# Mutations in a minibinder against a Synechococcus terminase gpP N-terminus-related protein

The starting design was a 79-residue, two-helix minibinder modelled against a terminase gpP N-terminus-related DNA-binding protein from an unclassified Synechococcus. The target sequence may represent one domain of that protein.

Target: MTPQMRQAARLYADGYSQEKIAERLSIRQKTVSNWATQCPLWQQEVTLIQAQLFHESNARTLKLANVCIPTLGDFIADPNTPPQHRLAAIGLTLQHARHQADHALRVRQAEALEQRIAAIEALQEQQAIDIEHRPVHELASGF

Starting design: SEASDKLLQAMQVSDSLIDAYGRLSEAFESLVARGAPQSTINEVAAALREVDAAIDVAGDVLYTALREWRRERRRRRRR

The predicted pose of the binder on its target:
């Protein structure tokens, strides 16, 4: 991939339209469209950059949570917090705990699925090996 | 109080955006792992960028509201 193609992939991952990318790089929109539809290496670069950006953004999300959760605790504990606000803050704390529990369940389900796929792939590889090296008597009995 | 109202609202918005980001991030990773069409991946990526921008704004609002709430709390305790 050329430096221009990499720059276009970065802009696309940042959310620029193909038209805006073409304008910024002084190239035809058709060129960017051809990369997006006909260049798997370019598409892969876009996805890689998107994944990197969201990984970094996740850290910022964790920082926000690390401020919010202790603040809820202080807010609830303050005797001057109006009763209506205290109840709402308790509700938010419970919602956050539920979201974390749901996330953990989804992570376990994704891990379990990944393990099943790996096991299926290993079984398919073993079956291919077995077919190539199957003894004659086993083939007769397998029927 | 107004400080309590603003802080509570900022925390409510922050919690909603954190949850939305988590759900969309999981969807993005799943689509990539499954080899979904690039157009579908890009739609989720666009939603993630929108939520990420909202998280940035929510963080600024939360810090401002928290600072004001803490200042008001300190004044009450000194009395």
């Amino acid at each position: 991939m050329t430096p221009q193609m990499r720059q276009a992939a970065r802009l696309y991952a940042d959310g620029y339209s193909q038209e805006k990318i073409a304008e910024r790089l002084s190239i035809r929109q058709k060129t960017v469209s051809n990369w997006a539809t006909q260049c798997p290496l370019w598409q892969q670069e876009v996805t890689l950059i998107q994944a990197q950006l969201f990984h970094e953004s996740n850290a910022r999300t964790l920082k926000l949570a690390n401020v919010c959760i202790p603040t809820l605790g202080d807010f609830i504990a303050d005797p001057n917090t109006p009763p209506q606000h205290r109840l709402a803050a308790i509700g938010l704390t419970l919602q956050h705990a539920r979201h974390q529990a749901d996330h953990a369940l989804r992570v376990r389900q994704a891990e379990a699925l990944e393990q099943r796929i790996a096991a299926i792939e290993a079984l398919q590889e073993q079956q291919a090996i077995d077919i190539e090296h199957r003894p004659v008597h086993e083939l007769a009995s397998g029927f | 109080s107004e400080a309590s109202d603003k802080l509570l609202q900022a925390m409510q918005v922050s919690d909603s955006l954190i949850d939305a980001y988590g759900r969309l991030s999981e969807a993005f990773e799943s689509l990539v792992a499954r080899g979904a069409p690039q157009s579908t991946i890009n739609e989720v990526a666009a939603a993630l960028r929108e939520v990420d921008a909202a998280i940035d704004v929510a963080g600024d609002v939360l810090y401002t509201a928290l600072r004001e709430w803490r200042r008001e709390r300190r004044r009450r305790r000194r009395r």

Binder helix 1 lay along the target's helices, with L7, L8 and M11 near target F75, I18 near target L64, and F28 against target F54. Helix 2 ran back alongside it, from R49 near target A13 to W69 near target D78.

All structures and outcomes here came from computational prediction, and none was measured in a laboratory. A script chose the mutations, all of them in the binder, and each variant was compared with the baseline, the best design up to that point.

## 1. I18A and R49Y

With I18A and R49Y, predicted affinity was far lower. The variant could not be placed reliably on the target. In the baseline, I18 sat against target T61, L64 and A65, and R49 hydrogen-bonded to the backbone of target A13. Alanine gives up hydrophobic bulk and tyrosine lacks arginine's flexible, charged tip, so either change could have been responsible.

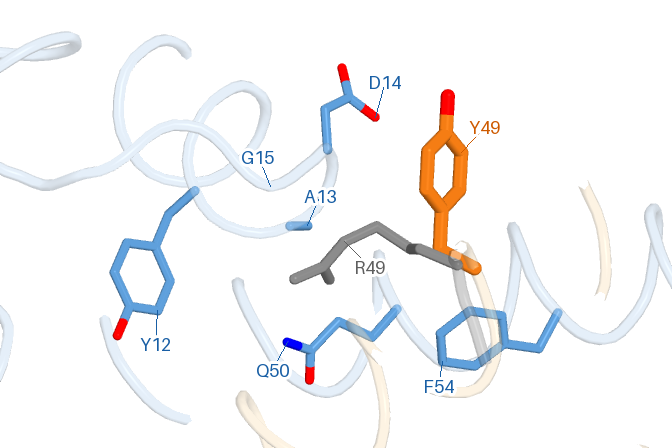
R49Y near target A13, D14, G15 and F54, with the variant overlaid on the baseline pose (old side chain gray, new one orange, target residues blue). Dashes in these pictures mark polar contacts in a single prediction; the text goes by what most predictions agree on, which may be fewer bonds.

## 2. Y63H and W69F

Computed binding went down sharply with Y63H and W69F. H63 still touched target V67, as tyrosine had. W69 had spanned target D74, F75 and D78, whereas the smaller phenylalanine reached only F75. That reduced coverage was a plausible cause, although the histidine may also have contributed.

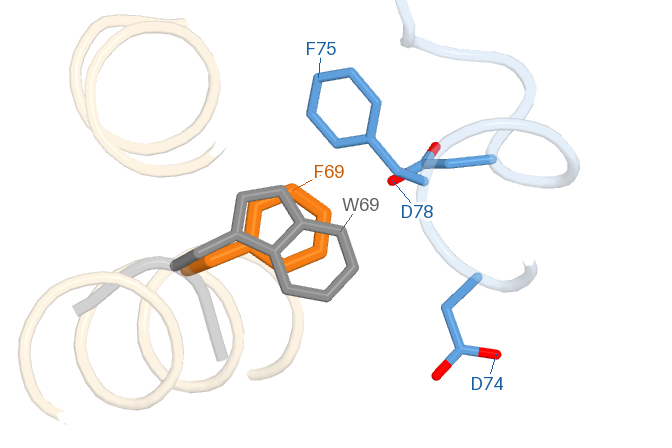
W69F beside target D74, F75 and D78.

## 3. D19F and F28W

D19F and F28W were predicted to improve binding, and both entered the baseline. F19 replaced a carboxylate with an aromatic ring against target H99. W28 kept phenylalanine's contacts with target Q50, A51 and F54, extended to T47 and hydrogen-bonded to Q50. Tryptophan offers both a broader face and an NH donor, which probably suited this partly polar patch, but the two mutations were not tested apart.

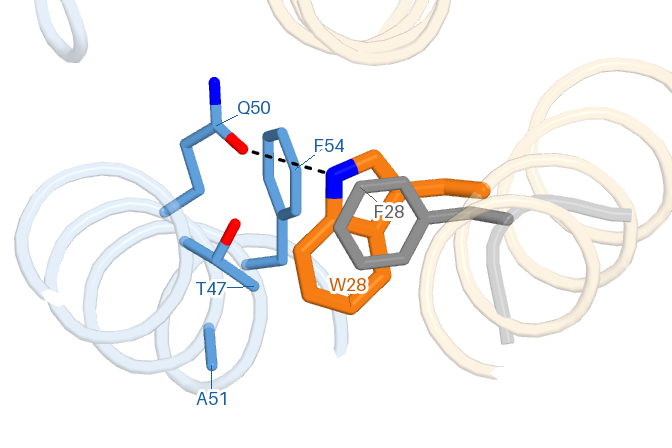
F28W among target T47, Q50, A51 and F54.

## 4. I18L, Y21F, W69L and R73K

The variant carrying I18L, Y21F, W69L and R73K had much lower predicted affinity. No dependable binding mode emerged. The mutations reshaped the side chain beside target L64, removed the hydroxyl from a tyrosine that hydrogen-bonded around target S57, shrank the residue covering target F75 and altered a salt-bridge partner of target D78. Their effects could not be separated.

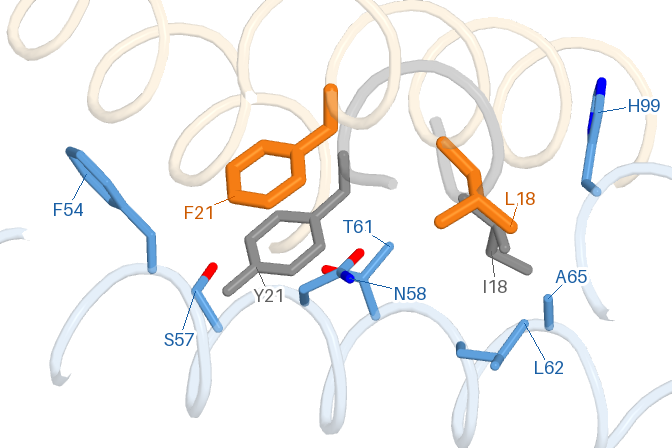
Y21F and I18L, shown with target F54, S57, N58, T61, L62, A65 and H99.

## 5. L8A, F19Y, Q38E and L62M

Together, L8A, F19Y, Q38E and L62M were predicted to impair binding severely. The binder's position became uncertain. L8 had filled the space between target F75, H85, A88 and A89, which alanine would probably leave partly empty. The other mutations, near target H99, Q43 and C68 respectively, could have shared the blame.

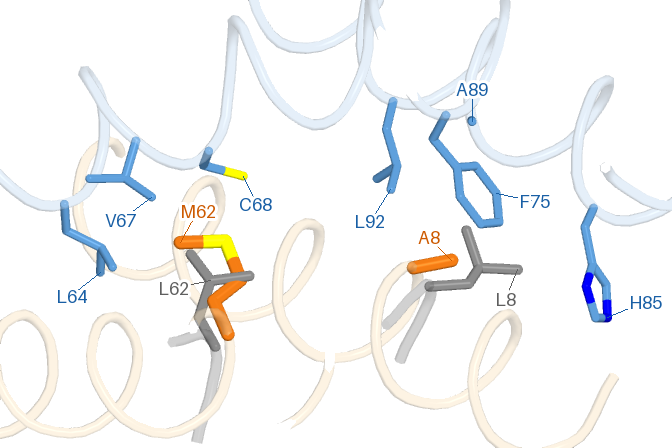
L8A and L62M overlaid on the baseline pose, near target L64, V67, C68, F75, H85 and A89.

## 6. S14L, F19Q, D56R and L62W

S14L, F19Q, D56R and L62W left computed binding essentially unchanged, and none was kept. L14 stayed against target L64 and Q19 against target H99. Where L62 had met only target C68, tryptophan also covered L64, V67 and T71. However, R56 brought a positive charge close to target R60, and binder L7, L8 and M11 each gave up some contact. Gains and losses may have cancelled.

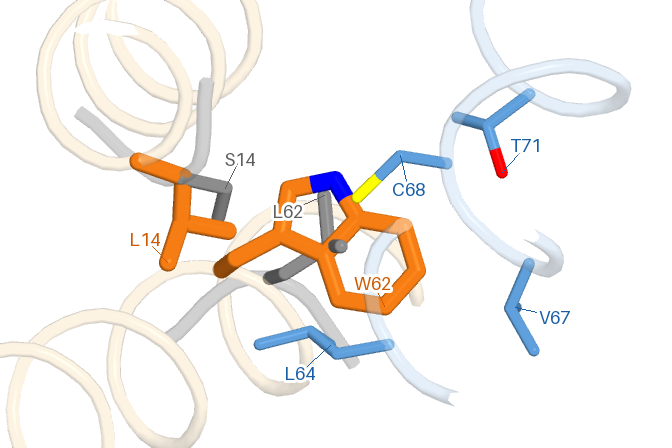
L62W and S14L beside target L64, V67, C68 and T71.

## 7. Y21F and E29K

Predicted affinity was higher with Y21F and E29K, and this variant became the baseline. F21 lost tyrosine's hydrogen bonds but remained against target S57, N58 and T61, suggesting that the ring mattered more than the hydroxyl. Y21F alone was therefore unlikely to explain variant 4.

Unlike E29, which had no consistent partner, K29 touched the target's last residue, F143, and hydrogen-bonded to its backbone. Binder S25 and W28 also met that residue. Chain ends are often mobile, so these contacts deserved caution.

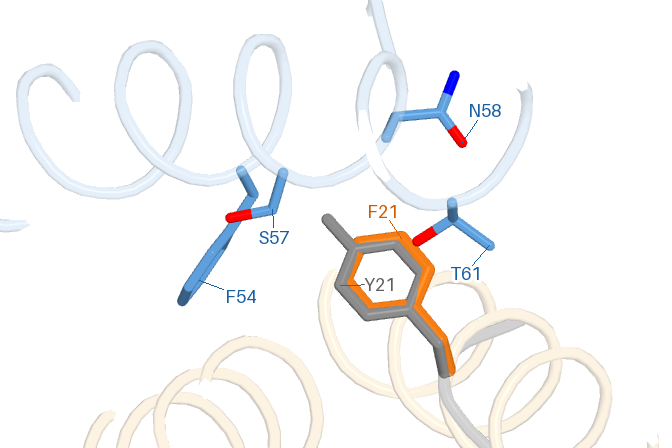
Y21F with target F54, S57, N58 and T61.

## 8. F21L and R23H

F21L and R23H brought computed binding down steeply. Leucine retained target S57 and T61 but lost N58, consistent with a flat ring fitting this surface better. H23 made no lasting contact, so the mutation removed both arginine's contact with target R106 and the like-charge pairing. Any relief from repulsion was apparently outweighed.

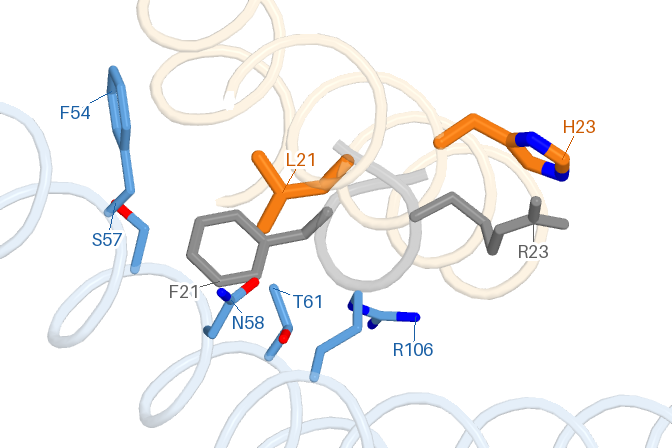
F21L and R23H, with target F54, S57, N58, T61 and R106.

## 9. L8E and R49V

A large fall in predicted affinity followed L8E and R49V. The complex could not be modelled with confidence. Glutamate introduced a charge into the largely nonpolar site beside target F75 and A88, and valine could not reproduce arginine's hydrogen bond to the target A13 backbone. Both changes were chemically unfavorable on that reading, but neither was isolated.

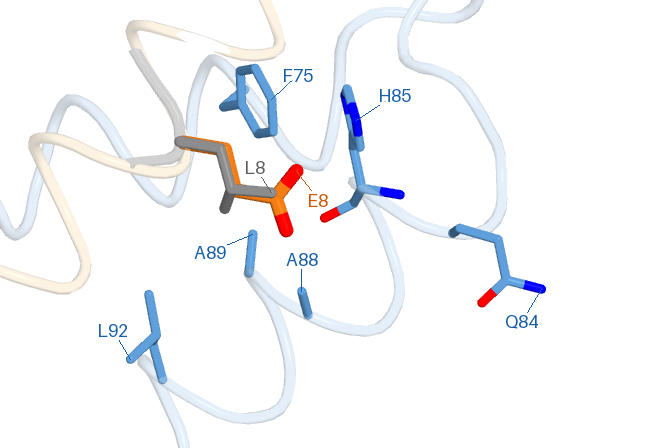
L8E overlaid on the baseline pose, among target F75, Q84, H85, A88, A89 and L92.

## 10. D5T and M11L

D5T and M11L made little difference to predicted affinity and were not carried forward. T5 only grazed target H85, to which aspartate had hydrogen-bonded. L11 preserved methionine's contacts with target C68, T71 and L72 but fell short of F75. The hydrogen bond thus seemed dispensable, and leucine an adequate hydrophobic substitute.

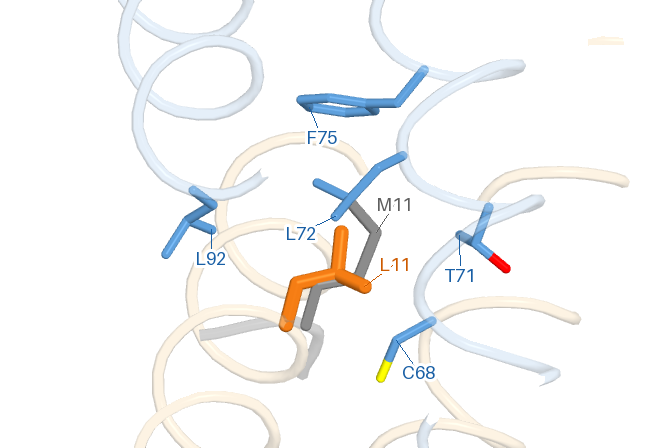
M11L beside target C68, T71, L72, F75 and L92.

## 11. Y63F and L66K

The pair Y63F and L66K was predicted to impair binding greatly. No trustworthy docked arrangement was obtained. Y63 had rested on target V67, while L66 had only brushed target V67 and T71. These modest contacts did not explain so large an effect.

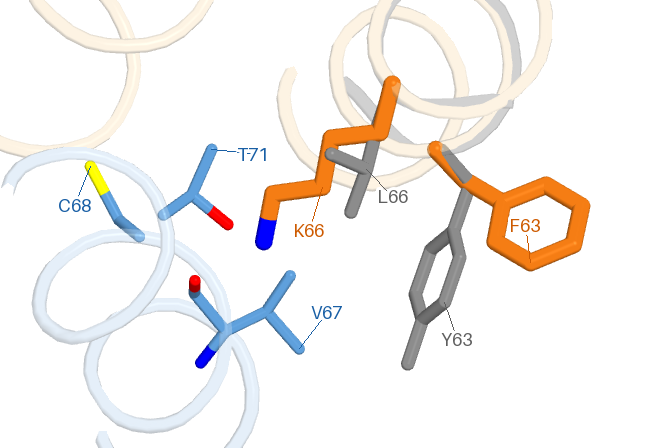
L66K and Y63F overlaid on the baseline pose, near target V67, C68 and T71.

## 12. D15Y and L62I

Computed binding held about level with D15Y and L62I, so the baseline stood. Tyrosine gave up aspartate's hydrogen bond to target Q95, kept the contact with L92 and spread to C68, L72 and H96. Meanwhile, both I62 and binder M11 lost touch with target C68. The larger side chain may have taken over surface from its neighbors, with no net benefit.

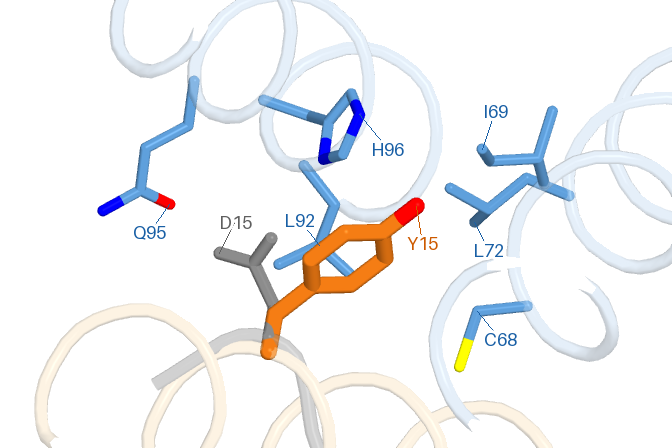
D15Y among target C68, I69, L72, L92, Q95 and H96.

## 13. S4A, D15S, Q38F and L66K

Computed binding went up with S4A, D15S, Q38F and L66K, and all four joined the baseline. Q38 had touched target Q43 and hydrogen-bonded to T47, whereas phenylalanine settled among target Y12, A36, W42, Q43 and V46, a largely aromatic and aliphatic pocket suited to a nonpolar ring. S15 traded target L92 and Q95 for a hydrogen bond to H96, which binder I18 and F19 now also reached.

A4 stayed against target F75, and K66 lay against target T71, showing that lysine could be accommodated here despite variant 11. F38 was an appealing explanation for the gain, but no mutation could be credited alone.

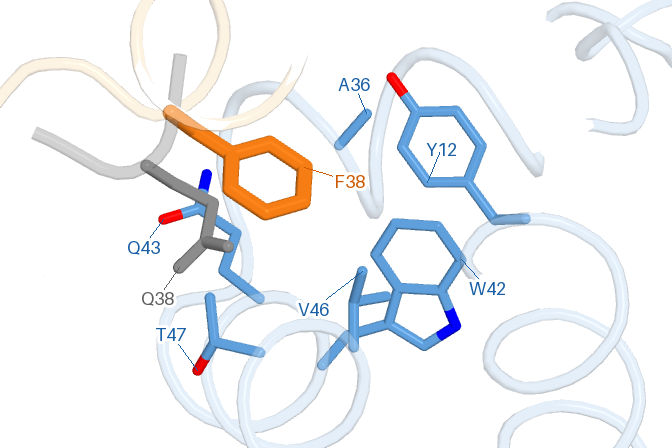
Q38F with target Y12, A36, W42, Q43, V46 and T47.

## 14. D5I, M11I, F19Y and F21H

Predicted affinity was lower for the combination of D5I, M11I, F19Y and F21H. I5 touched target H85 without hydrogen-bonding, and I11 no longer reached target F75. Similar losses had been tolerated in variant 10, which pointed tentatively to the other two mutations. Y19 kept target H99 but lost Q95 and H96. H21 retained the ring's contacts and added a hydrogen bond to target S57, although burying a more polar ring may have carried a cost.

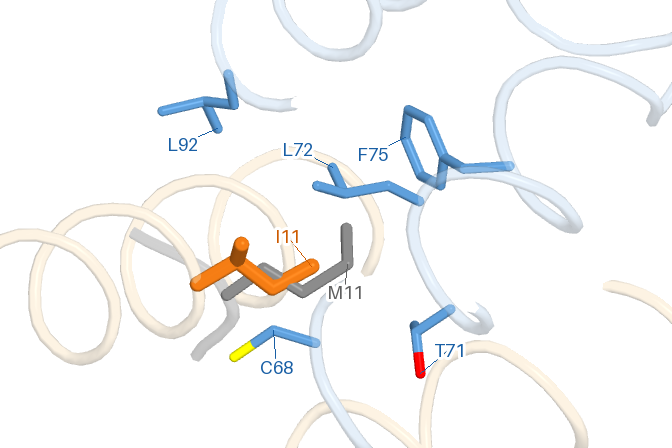
M11I near target C68, T71, L72, F75 and L92.

## 15. F19L and A45L

F19L with A45L was predicted to impair binding substantially. L19 touched target Q95, H96 and H99 just as phenylalanine had. A45 had sat against target F54, but leucine met target Q50 instead, and binder W28 lost target T47 and Q50, including its hydrogen bond. The bulkier residue at position 45 probably crowded the tryptophan's site.

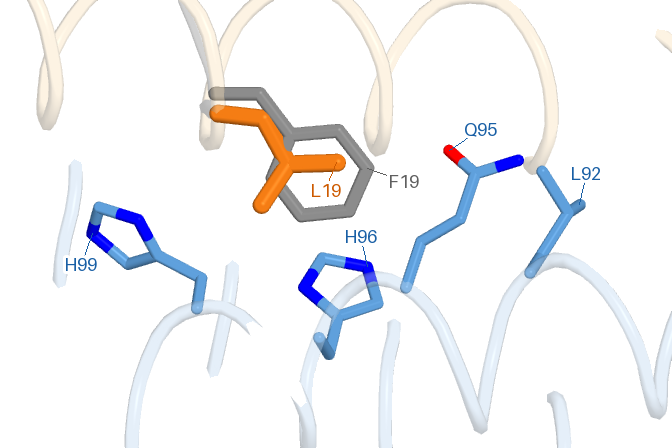
F19L beside target L92, Q95, H96 and H99.

## 16. G22A, R49L, L62D and R73Y

Computed binding dropped heavily with G22A, R49L, L62D and R73Y. The prediction gave no credible placement for the binder. Leucine could not supply R49's hydrogen bond to the target A13 backbone, and D62 put a charge where leucine had met target V67 and C68. Either was a plausible cause, though the changes at G22, near target H99, and R73, against target D78, could not be excluded.

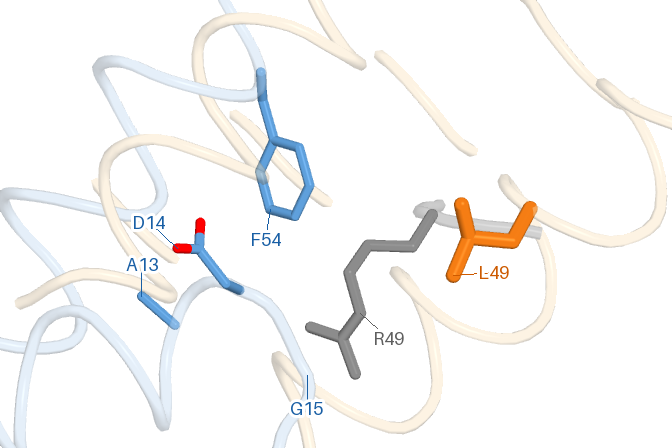
R49L overlaid on the baseline pose, near target A13, D14, G15 and F54.

## 17. D5G, F19N, G22Y and W28M

The mutations D5G, F19N, G22Y and W28M gave lower predicted affinity. G5 and N19 retained only marginal contact with target H85 and Q95, respectively. M28 touched target Q50 alone, losing T47, A51, F54 and the hydrogen bond. Y22 reached target E56, T61 and H99, but this apparently did not make up for the aromatic surface removed elsewhere.

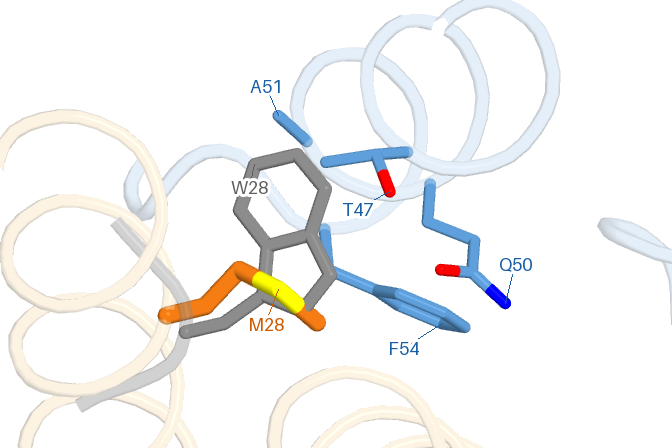
W28M with target T47, Q50, A51 and F54.

## 18. F21H and F38T

Predicted affinity fell markedly with F21H and F38T. Histidine hydrogen-bonded to target S57 and T61, yet, as in variant 14, extra polar bonding came with no overall gain. T38 touched only target Y12, leaving the rest of phenylalanine's pocket, and binder W28 lost its hydrogen bond to target Q50. Loosening at this end of the interface probably contributed.

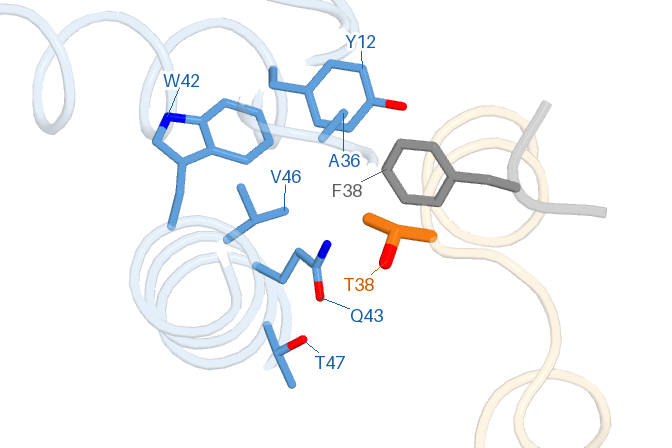
F38T among target Y12, A36, W42, Q43, V46 and T47.

## The final design and what the predictions favored

The best design was variant 13, which carried S4A, D15S, D19F, Y21F, F28W, E29K, Q38F and L66K. Its predicted affinity was far higher than that of the starting design, and its interface was modelled with confidence, although K29's contact with target F143 had not persisted.

Final design: SEAADKLLQAMQVSSSLIFAFGRLSEAWKSLVARGAPFSTINEVAAALREVDAAIDVAGDVLYTAKREWRRERRRRRRR

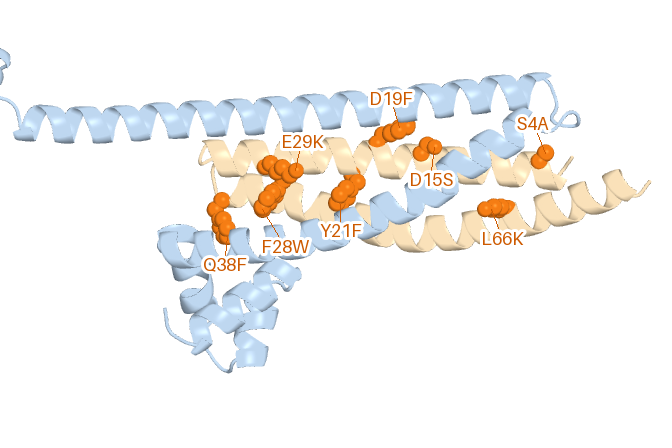
The final complex, with the target in pale blue, the binder in pale orange and side chains that differ from the start as orange spheres.

Because mutations always came in groups, preferences at individual positions remained inferences. The predictions favored a long hydrophobic face on helix 1, with L8 beside target F75, methionine or leucine at position 11 beside target L72, and I18 against target L64. They also favored large rings at separate sites: F21 along target S57 and N58, W28 between target T47 and F54, F38 beside target Y12 and W42, and W69 over target F75 and D78. Phenylalanine suited position 19 near target H99, although glutamine was tolerated in one combination.

Among polar residues, the predictions favored keeping R49 at the target A13 backbone, since every variant that replaced it lost a reliable placement. S15 appeared to suit target H96, while positions 5 and 62 allowed some variation. The changes to avoid, on these predictions, were a small or charged residue at position 8, leucine or histidine at 21, added bulk at 45, and smaller side chains at 18, 28, 38 or 69.